Engineer: A glutamate in one of the target's loops meets both a serine and an arginine of our nanobody. The target is an archaeal Sm domain-containing protein.

Target sequence: MSGNQATNKKPLSALNSNLNKPAYVMLKNGFSYKGVLTKADSQMNLILQEVVEYNSEKPSASLGTVLIRGNNILYIKVGDFLE

Starting nanobody: QVQLVESGGGSVQAGGSLRLSCAASGNISSIKLMGWFRQAPGKEREGVAALETSNGRTYYADSVKGRFTVSLDNAKNTVYLQMNSLKPEDTALYYCAANTFPSPRLALYAGFYEYWGQGTQVTVSA

The predicted pose of the binder on its target:
Amino acid sequence: MSGNQATNKKPLSALNSNLNKPAYVMLKNGFSYKGVLTKADSQMNLILQEVVEYNSEKPSASLGTVLIRGNNILYIKVGDFLE
Amino acid sequence: QVQLVESGGGSVQAGGSLRLSCAASGNISSIKLMGWFRQAPGKEREGVAALETSNGRTYYADSVKGRFTVSLDNAKNTVYLQMNSLKPEDTALYYCAANTFPSPRLALYAGFYEYWGQGTQVTVSA
Repeated sequence: MSGNQATNKKPLSALNSNLNKPAYVMLKNGFSYKGVLTKADSQMNLILQEVVEYNSEKPSASLGTVLIRGNNILYIKVGDFLE
Repeated sequence: QVQLVESGGGSVQAGGSLRLSCAASGNISSIKLMGWFRQAPGKEREGVAALETSNGRTYYADSVKGRFTVSLDNAKNTVYLQMNSLKPEDTALYYCAANTFPSPRLALYAGFYEYWGQGTQVTVSA
């Protein structure tokens, strides 16, 4: 049980080390979000700013500030990632 | 539906200057942000400079501030990177990139950009 929860979560310290940096968040429903990570909690709930929403790799909307619930996240990349 | 073509790369001695050009074509009216990135062998691609097309606001990496200048010629749909006081650590493949949304905090972040050129090599000898 603990292993499944650990494999589905980013460690909080890695998220906190990357506050105010770029983030890419892929949701379980296939939408993704690029923005600046400004807050994260122990449940992987995130606040992103300057967010652009992507549907099938195409930008679909500019959303400003977005709260993303941790249980909707498939994976997250933080920091200065490429692709 | 945006094509970007870089030119102006080459070899120079340290302290020299180069001007890179990036000509944009296609659906250019949708482009709100244009940027220059570079990648040295074995390193991650990093942001160098960027410009918002609607208001002319510019962004620079700390490592190039005061030495590099980004500018836009709207009539030619061409963005330039003037590189002065070049150093050996500026040696890299330089890419032009474009995006349909602006962002002050993501302007120098490569993962934000949608369209990319093929790059032009800059080599600075000691």

How do they fit together?

Analyst: All structures and binding effects here are computed estimates, not measurements. Numbering is sequential along each chain, not by an antibody scheme. That glutamate is the target's Glu50. The nanobody's CDR3 loop lies across neighboring strands, including Pro22, Val36 and Val52, while its framework Arg45 touches the target's Leu82.

Engineer: What about the nanobody mutant N99H+F112W? Asn99 has no steady contact, and Phe112 rests on the target's Val52.

Analyst: Predicted binding is improved, and this becomes the parent sequence. His99 hydrogen-bonds to the target's Tyr54, as does our Glu114. Trp112 keeps Val52 and adds packing and a backbone hydrogen bond with the target's Lys34, though our Phe101 loses Ala61. Engaging Tyr54 may help, but the two changes cannot be judged separately.

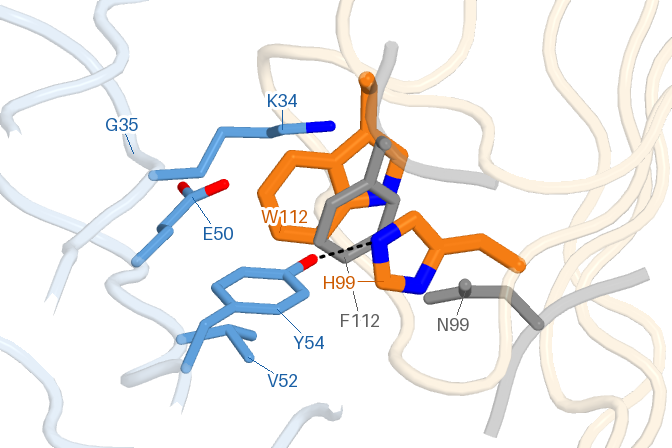
N99H+F112W near the target's Lys34, Val52 and Tyr54, with old side chains gray, new ones orange and target residues blue. The close-ups each come from a single predicted structure, whose polar contacts are dashed; the discussion ignores those that don't recur across predictions.

Engineer: And G111S? Gly111 makes backbone hydrogen bonds with the target's Lys34, Asp80 and Phe81.

Analyst: The calculation favors it, so it carries forward. Ser111 keeps the bonds to Lys34 and Asp80, bonds to the target's Gly79 backbone, and now packs against Asp80 and Phe81. A small hydroxyl side chain probably adds a polar contact without crowding the backbone.

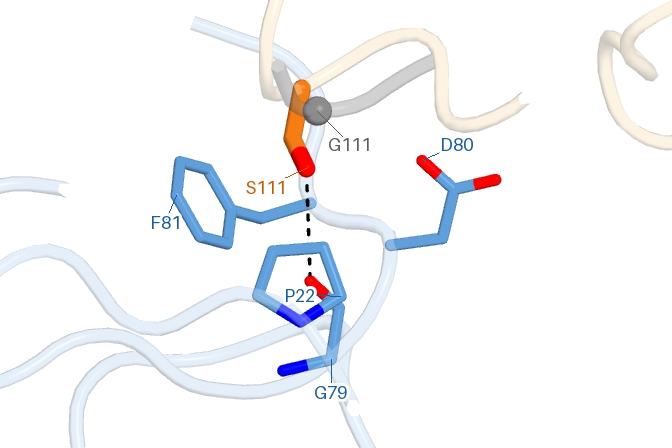
G111S beside the target's Gly79, Asp80 and Phe81.

Engineer: In P104L+R105H, Pro104 only grazes the target's Glu50. Arg105 packs on Val36, Gln49 and Glu50, hydrogen-bonds to the latter two and forms a salt bridge with Glu50.

Analyst: The pair is expected to reduce affinity, and the parent sequence stays. Leu104's backbone and His105 both bond to Glu50, but the salt bridge and Gln49 contacts disappear, as do our Glu114's contacts with Tyr54. Histidine, shorter and mostly neutral, may substitute poorly for arginine, and losing proline may loosen the loop.

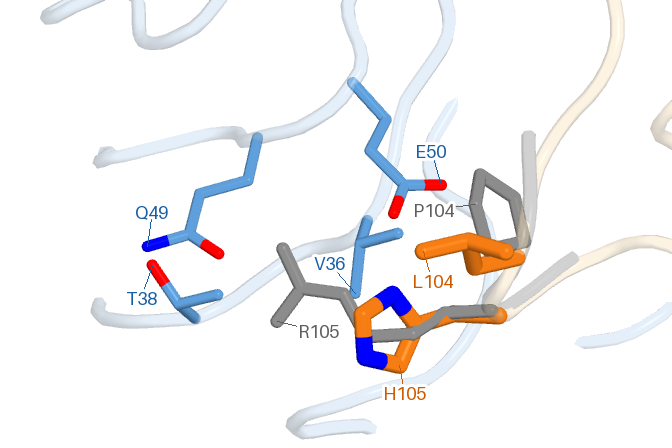
P104L+R105H with the target's Val36, Gln49 and Glu50.

Engineer: How does Y109R+S111Q fare? Tyr109 lies against the target's Lys21, Pro22 and Asp80, and Ser111 sits by Gly79 through Phe81.

Analyst: It is strongly disfavored by the calculation, which finds no reliable binding arrangement. Losing an aromatic ring against proline could be responsible, as could crowding from the longer glutamine.

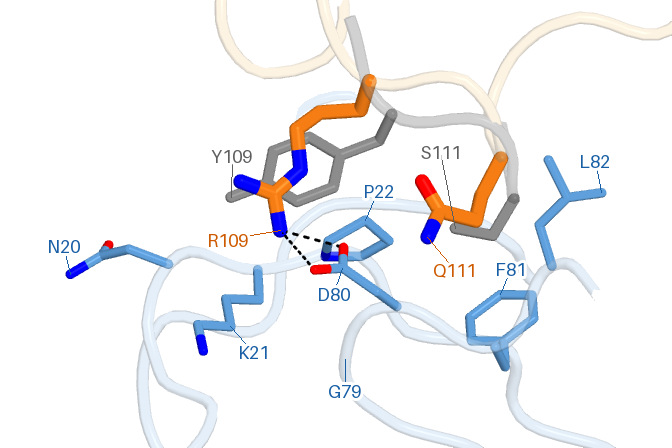
Y109R+S111Q near the target's Pro22, Asp80 and Phe81.

Engineer: Take L106M. Leu106 covers the target's Pro22, Gly35 and Val36.

Analyst: Predicted binding is sharply reduced. Met106 still touches Pro22 and Val36 but misses Gly35, and our Arg105 stops packing on Gln49. Branched leucine presumably fits this patch better than flexible methionine, although such modest contact losses hardly explain the size of the drop.

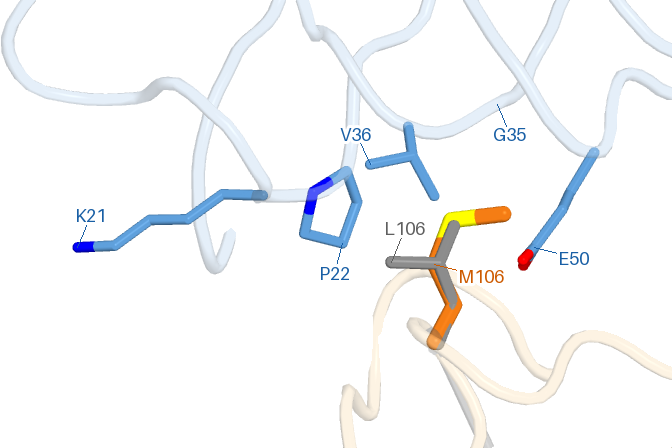
L106M over the target's Pro22, Gly35 and Val36.

Engineer: What happens with F101L? Phe101 spans the target's Val52, Pro59 and Ser62.

Analyst: This is expected to reduce affinity greatly. Leu101 reaches only Val52. Our His99 also loses its bond to Tyr54, and Arg105 its Gln49 packing and backbone bond to Glu50. The broad ring likely bridges the patch and steadies the surrounding loop in a way leucine cannot.

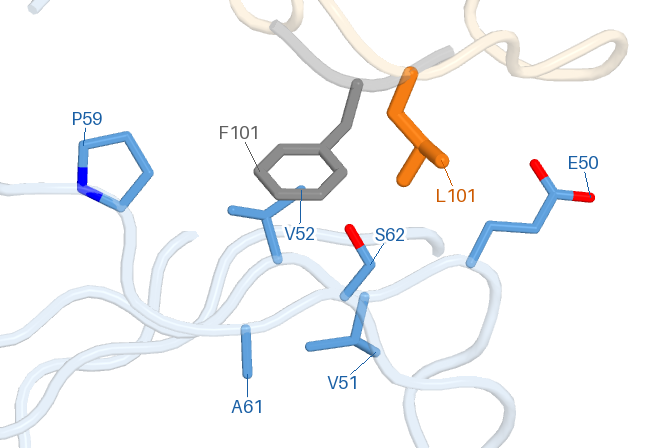
F101L with the target's Val52, Pro59 and Ser62.

Engineer: Consider R105Y+A110E. Arg105 holds the target's Gln49 and Glu50, and Ala110 bonds through its backbone to Asp80.

Analyst: The calculation strongly disfavors it and cannot place the nanobody with confidence. Tyrosine removes a positive charge near Glu50, while glutamate puts a negative one near Asp80. Either could plausibly hurt.

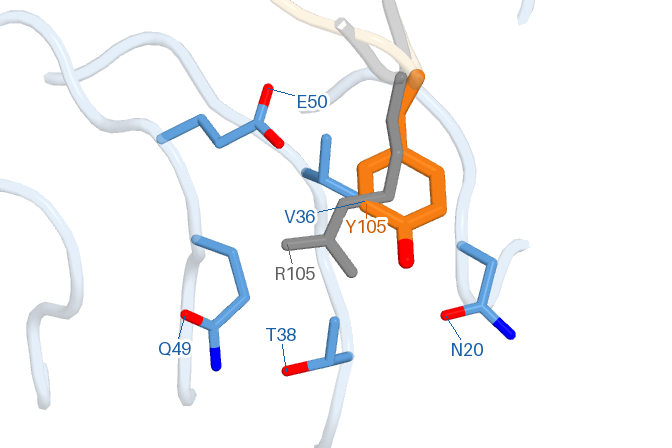
R105Y near the target's Val36, Gln49 and Glu50.

Engineer: And F101R+Y113R? Phe101 covers the target's Val52, Pro59 and Ser62, while Tyr113 just brushes Lys34.

Analyst: Predicted binding is reduced by a wide margin. Arg101 packs on the target's Glu50 and Val52 and bonds to the Val51 and Leu63 backbones. Arg113's backbone bonds to Lys34, and our Trp112 gains packing. However, the His99–Tyr54, Ser103–Glu50 and Arg105–Val36 contacts vanish. The loop appears to shift, and its new contacts seemingly fail to replace the old.

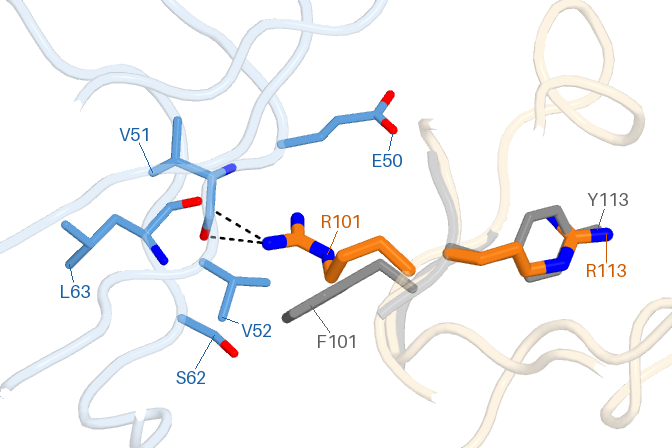
F101R+Y113R by the target's Glu50, Val51, Val52 and Leu63, with the old binder overlaid on the new pose.

Engineer: With T100Y+S103A, we replace Thr100, which skims the target's Pro59, and Ser103, which hydrogen-bonds to Glu50.

Analyst: A large reduction in affinity is expected. Tyr100 makes only glancing contact with Val52, Tyr54 and Pro59, Ala103 hardly meets Glu50, and our Arg105 loses its Gln49 packing. The likely trade is a useful hydroxyl for bulk that finds no snug fit.

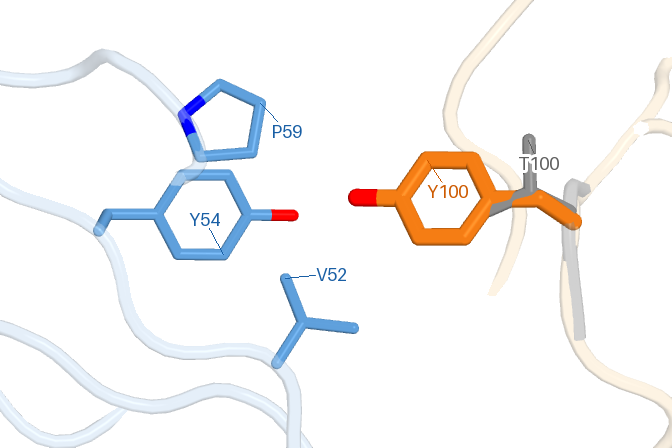
T100Y near the target's Val52, Tyr54 and Pro59, with the old binder overlaid on the new pose.

Engineer: What of R105E+S111W? Arg105 pairs with the target's Glu50, and Ser111 bonds to Lys34, Gly79 and Asp80.

Analyst: It is heavily disfavored by the calculation, with no trustworthy pose. Glu105 would probably repel Glu50, and tryptophan may be too large for serine's place.

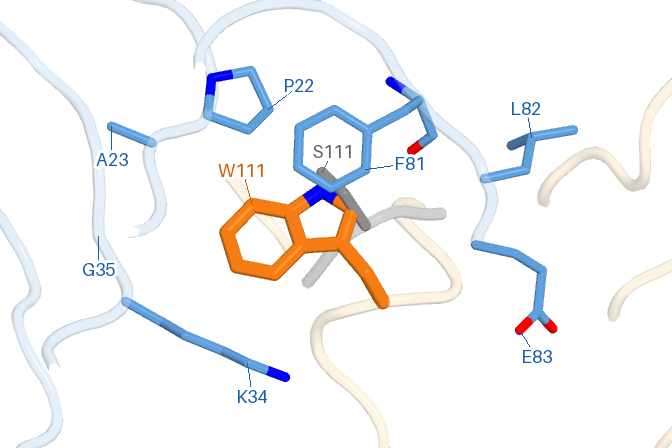
S111W among the target's Pro22, Lys34 and Phe81.

Engineer: How about A110K+E114D? Ala110 has its backbone bond to the target's Asp80, and Glu114 packs against and bonds to Tyr54.

Analyst: These changes are expected to enhance affinity, and both enter the parent sequence. Lys110 keeps the backbone bond, forms a salt bridge with Asp80 and lies along Asp80, Phe81 and Leu82. Asp114 retains Tyr54 and gains a salt bridge with the target's Lys34. Our His99 also reaches Val52, and framework Trp116 reaches Leu82. Complementary charges plausibly explain the gain, though each one's share is unknown.

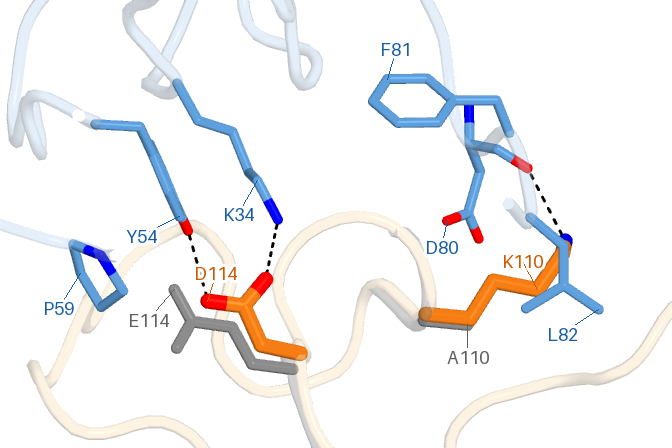
A110K+E114D with the target's Lys34, Tyr54 and Asp80.

Engineer: Then there is I28T+W112F. Ile28, in CDR1, has no lasting target contact. Trp112 packs on the target's Lys34 and Val52, with a backbone bond to Lys34.

Analyst: Predicted binding is improved, making this the parent sequence. Thr28 also stays off the target, while Phe112 keeps Val52 and the backbone bond. Our Phe101 gains Ser60, Ser111 adds a bond to Asp80, and Arg105 bonds to Asn20 but gives up its Gln49 packing and Glu50 salt bridge. These mixed shifts do not clearly explain the gain, but tryptophan seems dispensable at 112.

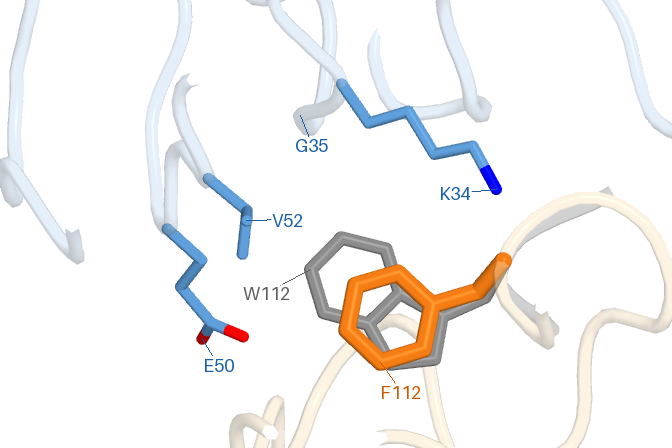
W112F beside the target's Lys34 and Val52.

Engineer: What does L106E+D114W do? Leu106 sits on the target's Pro22, Gly35 and Val36, and Asp114 engages Lys34 and Tyr54.

Analyst: Predicted binding is drastically reduced, and no convincing complex emerges. A charge on the nonpolar patch is probably costly, and tryptophan cannot supply aspartate's salt bridge.

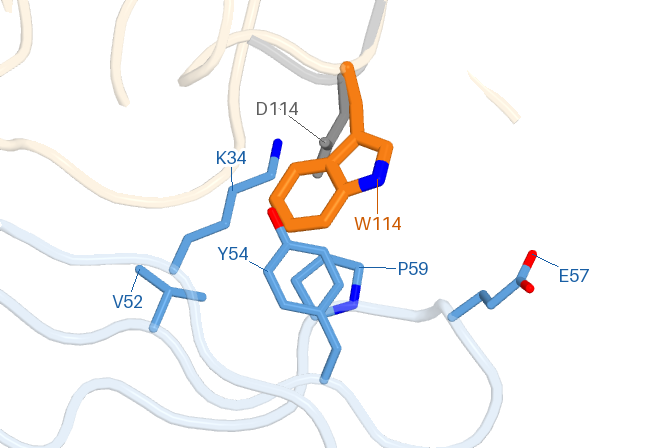
D114W near the target's Lys34 and Tyr54, with the variant overlaid on the earlier design's pose.

Engineer: And T100I+S103R? Thr100 lightly touches the target's Pro59, and Ser103 bonds to Glu50.

Analyst: The calculation disfavors this mutant strongly. Ile100 packs on Pro59, both Arg103 and our Arg105 form salt bridges with Glu50, and Leu106 and Phe112 gain packing. Yet His99 loses Val52 and Tyr54, and Phe101 loses Pro59. The larger side chains may displace that stretch of loop at a cost the salt bridges cannot repay.

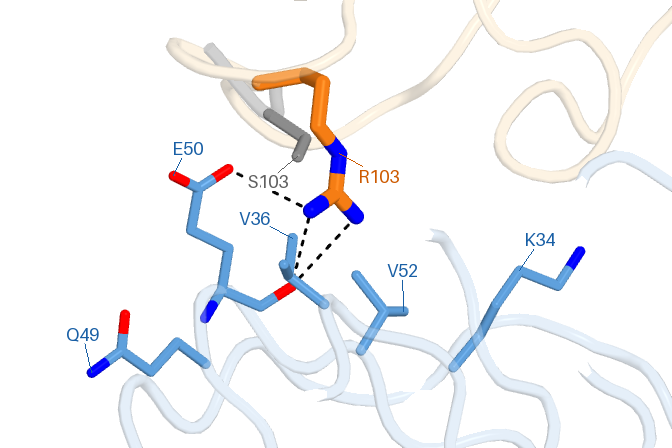
S103R with the target's Gln49, Glu50 and Val52.

Engineer: Consider Y109N+S111N. Tyr109 rests on the target's Pro22 and Asp80, and Ser111 bonds to Lys34 and Asp80.

Analyst: Affinity is expected to fall steeply, and the pose is too uncertain to read contacts from. Asparagine lacks tyrosine's broad face and is bulkier than serine, so either change might be responsible.

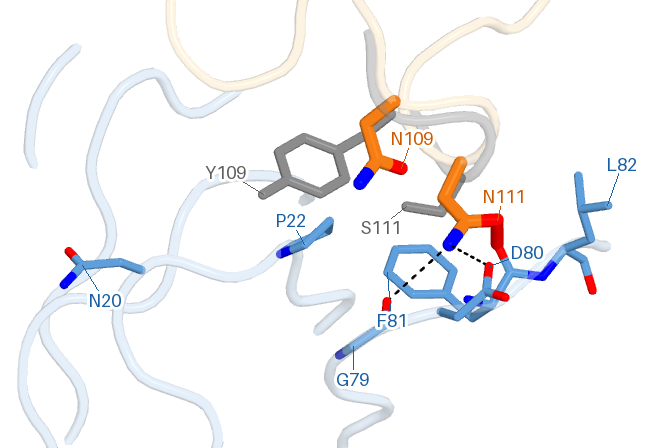
Y109N+S111N near the target's Pro22, Asp80 and Phe81.

Engineer: What about R105Y+D114K? Arg105 bonds to the target's Asn20, Gln49 and Glu50 and packs on Val36, while Asp114 holds Lys34 and Tyr54.

Analyst: Predicted binding is greatly reduced, with no dependable placement. Tyrosine probably cannot reproduce arginine's hydrogen bonds, and Lys114 would face the like-charged Lys34.

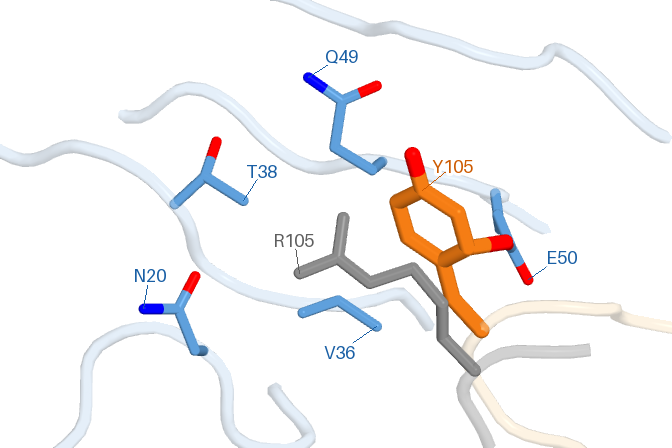
R105Y near the target's Asn20, Gln49 and Glu50.

Engineer: Which design comes out best overall?

Analyst: The one carrying I28T+N99H+A110K+G111S+E114D, with Phe112 restored. The calculation favors it far above the start and models its interface confidently.

Final nanobody: QVQLVESGGGSVQAGGSLRLSCAASGNTSSIKLMGWFRQAPGKEREGVAALETSNGRTYYADSVKGRFTVSLDNAKNTVYLQMNSLKPEDTALYYCAAHTFPSPRLALYKSFYDYWGQGTQVTVSA

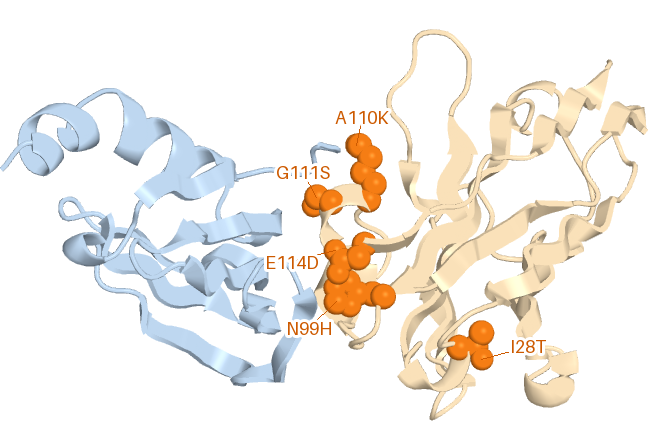
The whole final complex, with the target pale blue, the binder pale orange and side chains that differ from the start as orange spheres.

Engineer: So what does this target want from a binder?

Analyst: The predictions favor a CDR3 with well-fitted nonpolar side chains: Phe101 across the target's Val52 and Pro59 through Ser62, Leu106 on Pro22, Gly35 and Val36, Tyr109 on Pro22 and Asp80, and an aromatic ring at 112 on Val52. Around these, they favor polar partners: Ser103 and Arg105 at the target's Glu50, Lys110 and a small Ser111 at Asp80, His99 at Tyr54, and Asp114 at Tyr54 and Lys34. Single changes support only Phe101, Leu106 and Ser111, so the rest is inferred from paired changes and contacts.

The predictions argue against even conservative swaps such as F101L and L106M. Less directly, they argue against replacing Arg105 or Tyr109, enlarging 100 or going beyond serine's size at 111, and placing like charges opposite the target's Glu50, Asp80 or Lys34.